Target: regulatory protein RecX from Piscirickettsiaceae.

Target sequence: MESEQDKRQELAQQLESRAVYLLSMREHGRKELTNKLIQKIAGVEDYPGLVDFVLDKCVENNWLSDERYIETYVRQAMEKGQGPYKIRQTLRQRTHRDDLIDAYLAMDDSDWADLAKDALLKKYGEPVHSLERKEQARRMRFLQSRGFSQSQIWKAFN

Starting minibinder sequence: MDDNLTPKEAMETFLERVEHFLGIFAGGDPIYFKTAEKLFERVLEDAKEVAKKFGIDKEELLRKIEEALKKAVEVGDVPKDLEKKFLALFAEQ

Predicted structure:
């Protein structure tokens, strides 16, 4: 009993030290941070709930916030020309807060289409003439790879 | 950090991470001061590695980190007791 509590406390201290170090260098999603801790520190799986116990302390200290992480990531990803499907795919690997992901991605397709136009401009420059169908199809595939929906891609060209 | 950064970009990126680190102690509980000392020592070690990797003048980077520390103390993000401990770690560089 006491030996098992001593082992649990030692692991909790290792988890806390590692979590605080990671959070000191950048924002993290809770799911992302959980996975990093489990991969780095051996034996954690033997103590269910220990990672959550440590990360709840990080939340209490305001060092860990899924909402801050999601807001920052979405803003930066949009500036880099990523569409909502790619942003959502990445964030689902890093946080469990699908409600917040959906809230921060809630923009009209026309707003997303404007971002897709900006991504095309950065990649291909200003169009001088109308595009051949083959080139337009190539550029639509580029936007699809950036995670824009078909409706958003259609609006970016019309 | 992106391996393709210029020295200037690498310095700016590292300093943003330092400013983030210093900001997490705003209103902090003194129970974490020992942890903060260990983390700051690691920040200074990482600064040397970044300076070497990206061809940054180490003394310039350390000076800018010290400037960031002074600003963080000024705005109340870092308590004065913790500042003393951080400055002692600088003296060992």

Every structure described here, and every rise, fall or lack of change in affinity, is computed rather than measured.

Problem: What does D46M, in the binder's second helix, do to the starting design?

Solution: Predicted affinity is lower, so the starting design remains the parent sequence. D46 hydrogen-bonds to target Y21, and methionine is a poor substitute for a carboxylate as the partner of a tyrosine hydroxyl. That may explain the loss, although the mutant cannot be placed reliably on the target.

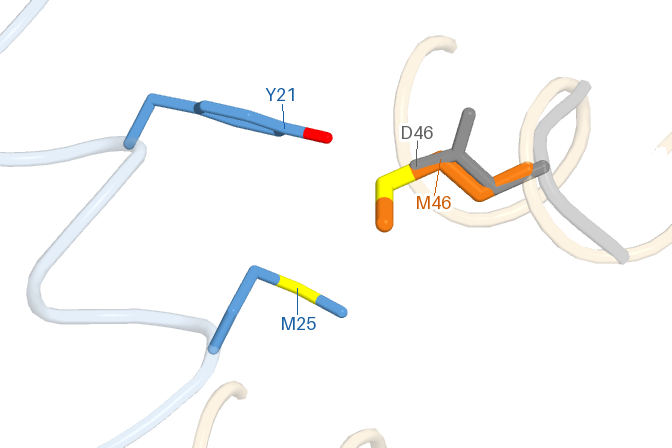
D46M beside target Y21 and M25, overlaid on the parent's pose, with the old side chain gray, the new one orange and target residues blue. Only one of the repeated predictions is pictured each time, with dashes for its possible hydrogen bonds; a bond that most other predictions lack is treated as absent in the text.

Problem: How does F21M/L39W, with one mutation in each of the first two helices, compare with the parent sequence?

Solution: The pair lowers predicted affinity and is dropped. In the parent, F21 rests against target S24, their backbones joined by a hydrogen bond, while L39 packs against target Y21. Tryptophan may be too bulky for the leucine's place, but the mutant's binding mode is uncertain and the two effects cannot be separated.

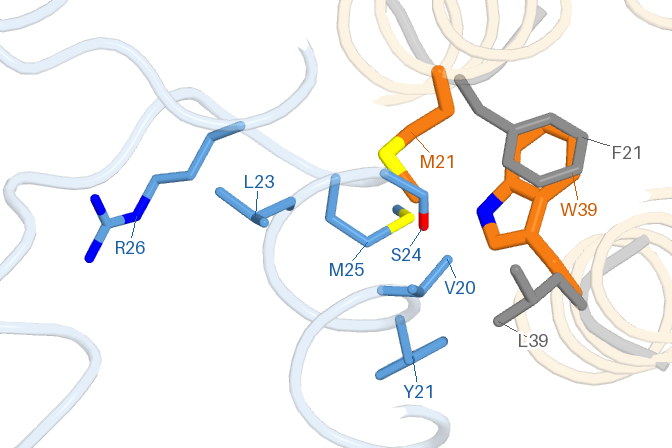
F21M/L39W overlaid on the parent's pose, with target V20, Y21, L23, S24, M25 and R26.

Problem: What follows from R42F in the second helix?

Solution: Predicted affinity is much higher, and this mutant becomes the parent sequence. Arginine touches only target Y21, whereas phenylalanine lies against S17, R18 and Y21. A neutral ring probably covers this stretch of helix better, and it removes a positive charge near target R18. The binder also shifts: its F14 meets target M25, its H20 moves a hydrogen bond from the backbone of target L23 to that of S24, and its R17 approaches the like charge of target R26.

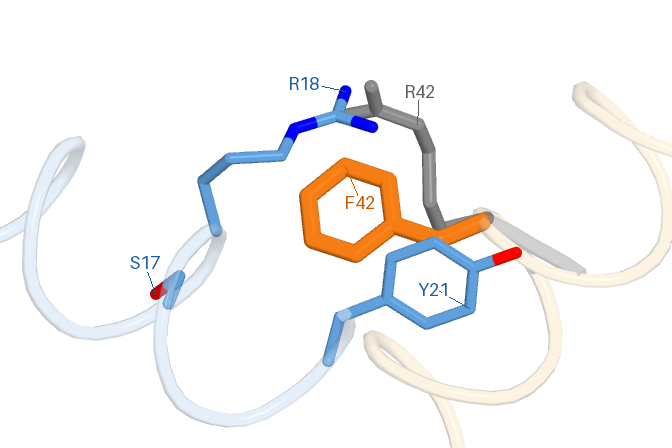
R42F with target S17, R18 and Y21, the previous binder overlaid on the new pose.

Problem: How does the binder respond to L39F, one turn earlier in that helix?

Solution: The mutant has much lower predicted affinity and is set aside. Leucine sits against target V20 and Y21, and phenylalanine keeps both while adding S17. However, hydrogen bonds disappear between binder F21 and target S24, and between binder D29 and target W63. The larger ring seems to gain local contact at the expense of the fit elsewhere.

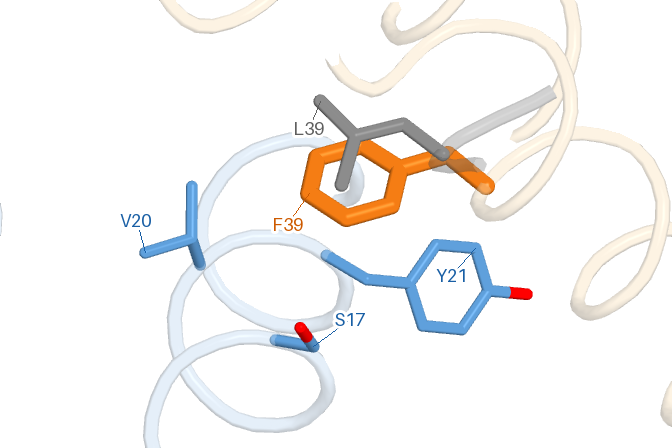
L39F with target S17, V20 and Y21.

Problem: What is the effect of T35Y in the second helix?

Solution: Predicted affinity is about the same, and the parent sequence stands. Threonine has no consistent partner, while the longer tyrosine reaches target E16 and S17 and hydrogen-bonds to E16. Binder K34 also gains a salt bridge to E16. Loss of the backbone bond between binder F21 and target S24 may offset these additions.

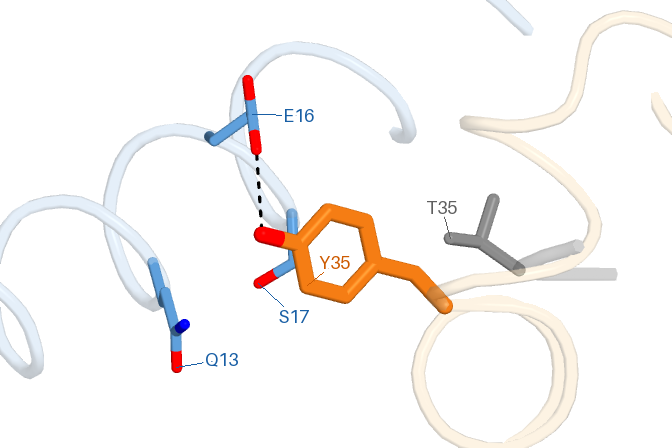
T35Y with target Q13, E16 and S17.

Problem: F42Y adds a hydroxyl to the ring at binder position 42. What results?

Solution: Predicted affinity is much lower, so F42 stays. Of the phenylalanine's partners, target S17, R18 and Y21, tyrosine retains only Y21, and the backbone bond from binder F21 to target S24 is lost. A hydroxyl needs both room and a polar partner, and accommodating it may disturb how the binder sits.

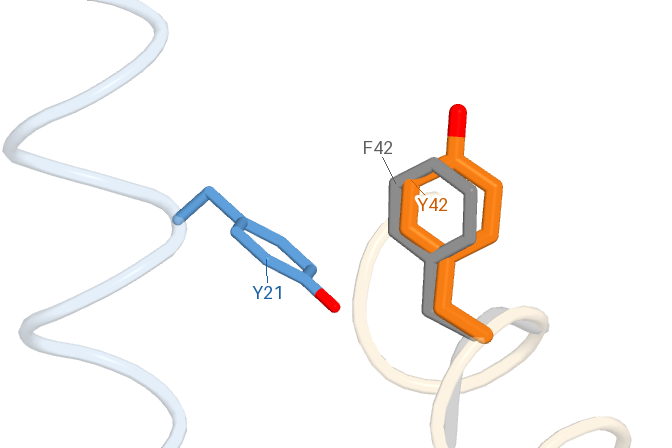
F42Y with target Y21, the previous binder overlaid on the new pose.

Problem: What happens with H20N/F21M, at adjacent positions in the first helix?

Solution: Together they give higher predicted affinity, and both enter the parent sequence. H20 touches target M25 and hydrogen-bonds to the S24 backbone, while the smaller N20 bonds to the M25 backbone instead. Binder M21 preserves the phenylalanine's packing against S24 and M25 and its backbone bond to S24. Target W63 switches hydrogen-bond partners from binder D29 to Y32. Slimmer side chains may fit the end of this target helix better, but neither mutation can be credited alone.

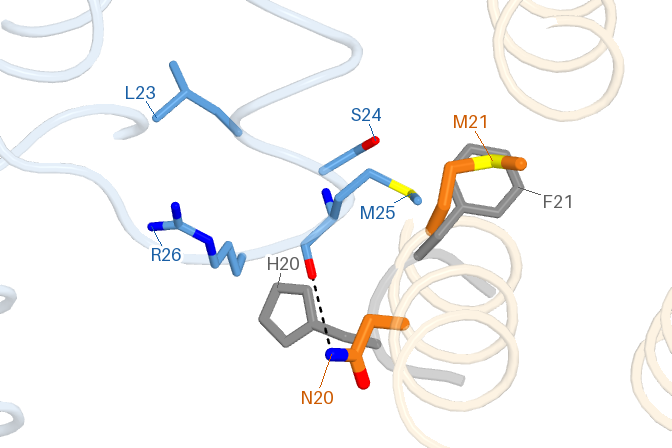
H20N/F21M with target L23, S24, M25 and R26.

Problem: How does F14R/K38A, spanning the first and second helices, fare?

Solution: Predicted affinity is far lower, and neither mutation is kept. In the parent, F14 lies against target M25, while K38 only grazes target S17. Putting a charge beside the nonpolar methionine is a plausible cause, but the mutant gives no dependable complex, and K38A could contribute.

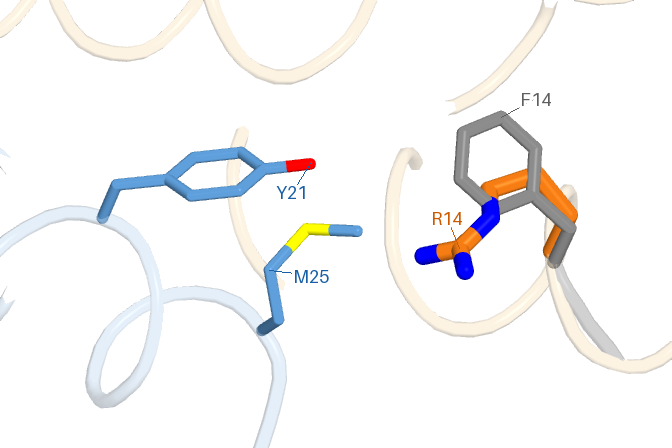
F14R from the double mutant, overlaid on the parent's pose, with target Y21 and M25.

Problem: What does Y32H, near the start of the second helix, do?

Solution: It sharply lowers predicted affinity, so Y32 remains. The tyrosine covers target V20 and hydrogen-bonds to target W63. Histidine is shorter and more polar and may be unable to do both, though there is no trustworthy model of its contacts.

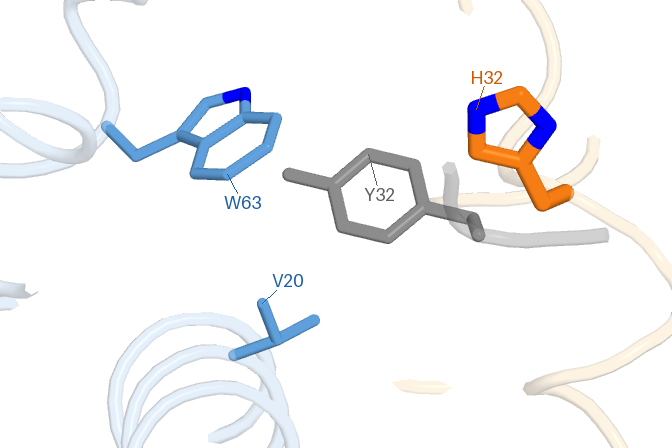
Y32H overlaid on the parent's pose, with target V20 and W63.

Problem: Farther along the second helix, what comes of E49I?

Solution: Predicted affinity is lower, and the glutamate is retained. E49 forms a salt bridge with target K40, whereas isoleucine finds no lasting contact. The mutation appears to give up a charge pair without any hydrophobic packing in return.

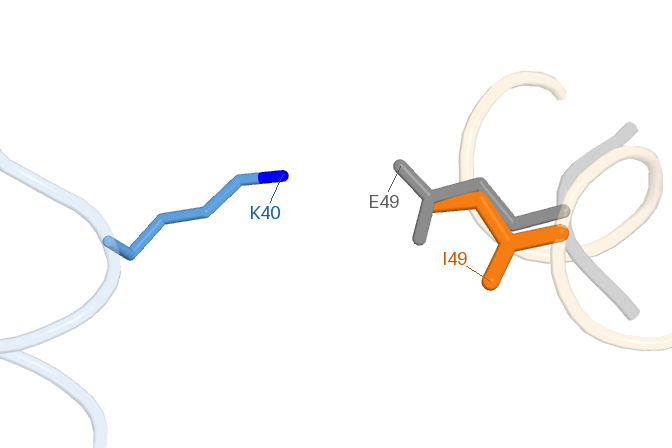
E49I with target K40.

Problem: How do two second-helix mutations behave when combined as L39F/F42Y?

Solution: The combination has much lower predicted affinity and is discarded. The parent's L39 and F42 together cover target S17, R18, V20 and Y21. The mutant is modelled on a different surface, with F39 against target Q150, S151 and W154, and Y42 against D109, S151 and K155, hydrogen-bonding to D109. This move more likely reflects a poor fit at the original site than a useful alternative.

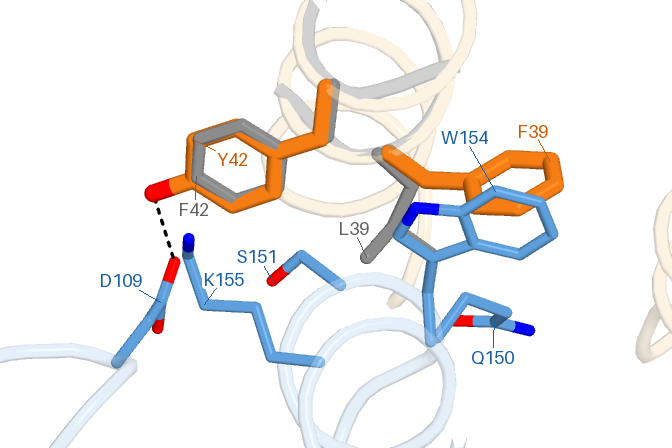
L39F/F42Y with target D109, Q150, S151, W154 and K155, the previous binder overlaid on the new pose.

Problem: What is the consequence of D29V, in the loop between the first two helices?

Solution: Predicted affinity is far lower, leaving the parent sequence unchanged. D29 only brushes target W63 in this parent, and the mutant has no reliable placement, so the contacts do not explain so large a loss. Aspartate often stabilizes turns and helix starts, a role valine might fail to fill.

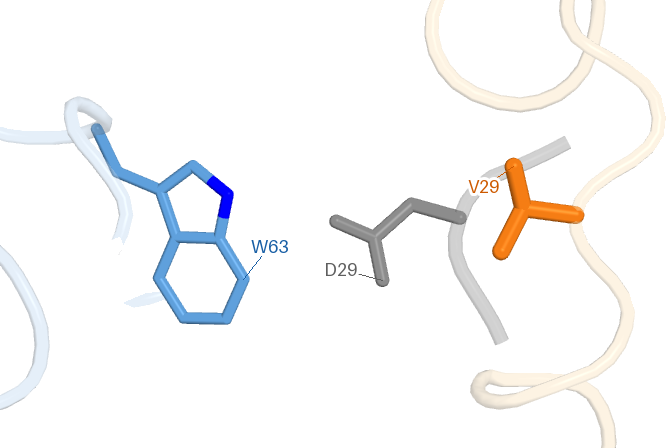
D29V overlaid on the parent's pose, with target W63.

Problem: How does V18F, a larger side chain in the first helix, compare?

Solution: Predicted affinity is essentially unchanged, and V18 stays. Either side chain makes only glancing contact with target M25. Binder R17 and M21 gain packing against target R26 and Y21, respectively, while binder N20 and Y32 lose their hydrogen bonds to the target. These changes may roughly cancel.

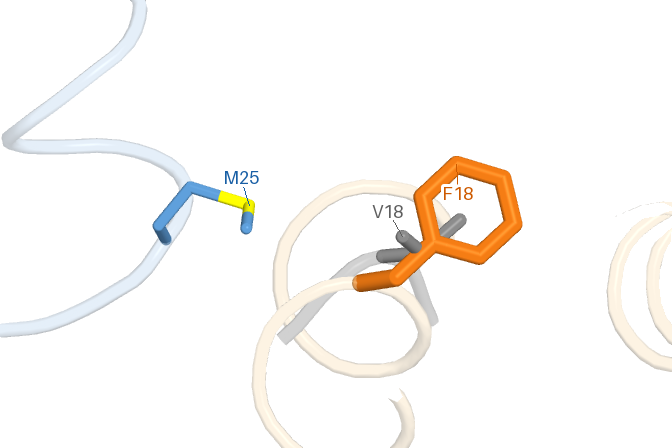
V18F with target M25.

Problem: What does T35Y do now that the parent sequence carries H20N/F21M?

Solution: Here predicted affinity is higher, and Y35 is carried forward. Threonine scarcely reaches target V20, while tyrosine again lies against target E16 and S17 and hydrogen-bonds to E16, with binder K34 adding its salt bridge. This time the backbone bond from binder position 21 to target S24 survives, and M21 gains contact with target Y21. The mutation's value appears to depend on whether the first helix stays seated.

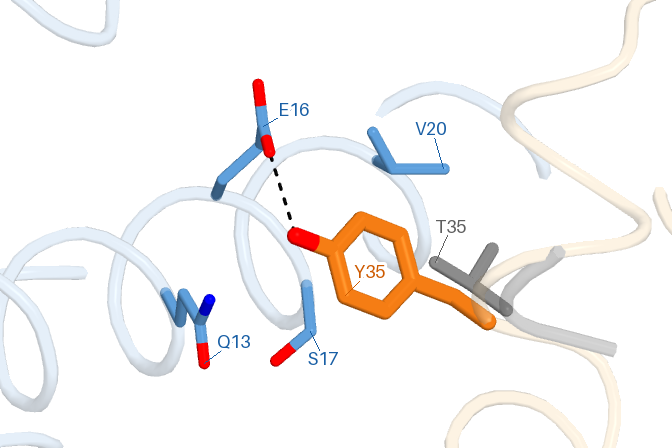
T35Y with target Q13, E16, S17 and V20.

Problem: What is the outcome of F14M/F42Y, which replaces a phenylalanine in each of the first two helices?

Solution: Predicted affinity is lower, so both phenylalanines remain. M14 fails to maintain the contact of F14 with target M25. Y42 still covers target S17, R18 and Y21 and gains a hydrogen bond to S17, but loses a backbone hydrogen bond with Y21. Binder M21 also loses its packing and backbone bond with target S24. Either mutation may be responsible, although all the mutants with Y42 fall below their parents.

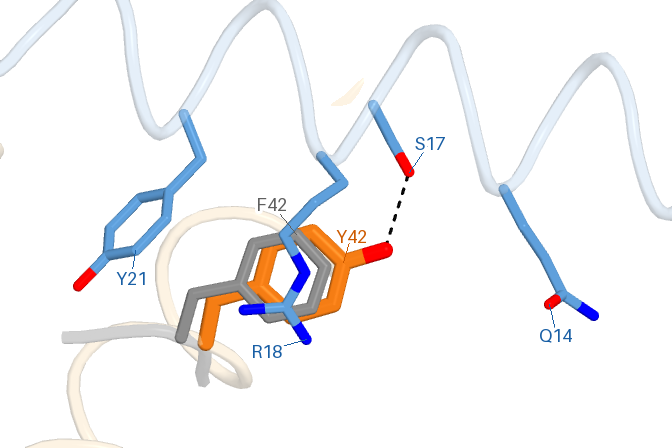
F42Y from the double mutant, with target Q14, S17, R18 and Y21.

Problem: How does K38T in the second helix affect the design?

Solution: Predicted affinity holds level, and the mutation is not adopted. Lysine has no persistent target contact and threonine merely skims target S17, suggesting a peripheral position. Binder M21 loses its contact with target Y21 and its backbone bond to S24, so losing that bond does not always carry a cost.

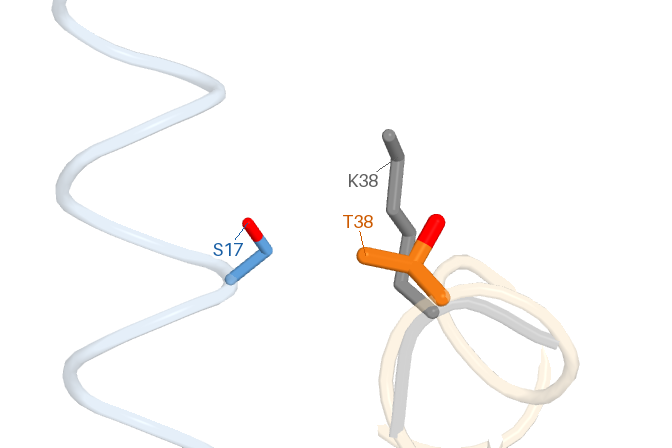
K38T with target S17.

Problem: What happens when I24K places a charge in the first helix?

Solution: The result is higher predicted affinity, and K24 joins the parent sequence. Both side chains rest against target S24. Elsewhere, binder I31 gains contact with target V20, while binder M21 leaves target Y21. Lysine may pack through its hydrocarbon stem while keeping its charge in water, but the contacts do not clearly account for the gain.

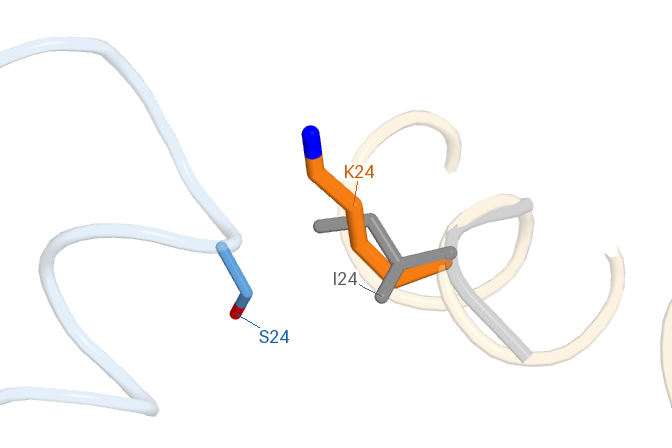
I24K with target S24.

Problem: What does V43Y in the second helix do?

Solution: Predicted affinity is much lower, and V43 is kept. Both residues touch target Y21, and tyrosine adds a hydrogen bond to target S24. Binder K24 also bonds to the S24 backbone, and binder K38 meets target S17. Yet binder F14 and R17 both come away from target M25. The bulky ring may displace the first helix, sacrificing packing that the new contacts cannot replace.

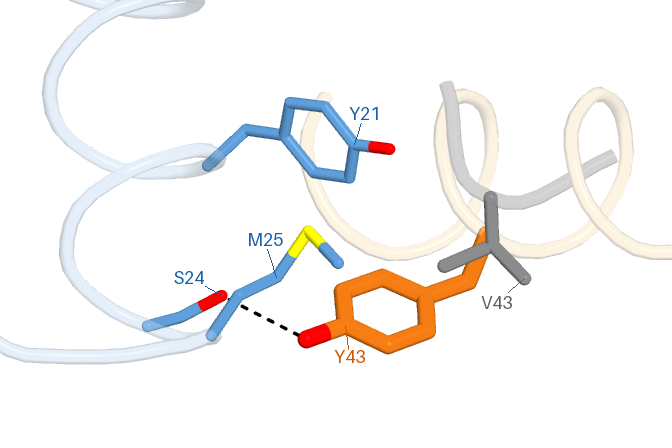
V43Y with target Y21, S24 and M25.

The best design in the series carries H20N/F21M/I24K/T35Y/R42F and has much higher predicted affinity than the starting design.

Final sequence: MDDNLTPKEAMETFLERVENMLGKFAGGDPIYFKYAEKLFEFVLEDAKEVAKKFGIDKEELLRKIEEALKKAVEVGDVPKDLEKKFLALFAEQ

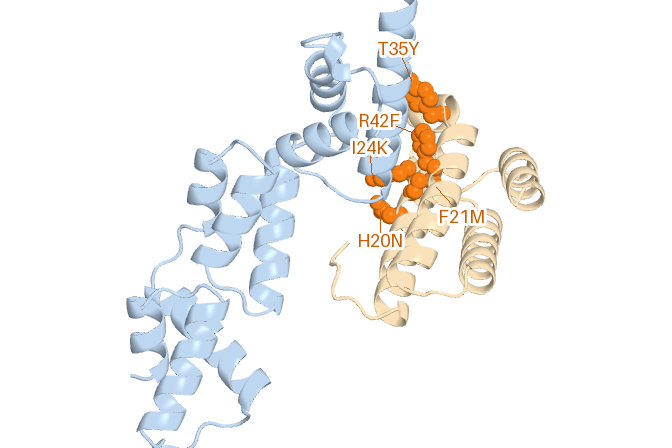
The final complex, with the target pale blue, the binder pale orange and side chains that differ from the start as orange spheres.

The predictions favor a binder that covers the RecX helix from E16 to M25, with nonpolar packing around V20 and Y21. On the binder's second helix, that means phenylalanine at 42, rather than arginine or tyrosine, supported by the smaller aliphatic L39 and V43. Polar partners surround this core: binder Y35 and K34 engage target E16, D46 hydrogen-bonds to target Y21, and E45 and E49 pair with target R18 and K40. Near target V20 and W63, the models favor keeping binder Y32 and the loop residue D29.

On the first helix, the preferred arrangement has F14 against target M25, N20 and M21 together along target S24 and M25, and lysine at 24. The changes to avoid are aromatic bulk at 39 or 43, a ring hydroxyl at 42, histidine at 32, and hydrophobic replacements for the acids at 29, 46 and 49. Added contacts tend to raise predicted affinity only when both helices keep their fit against the target.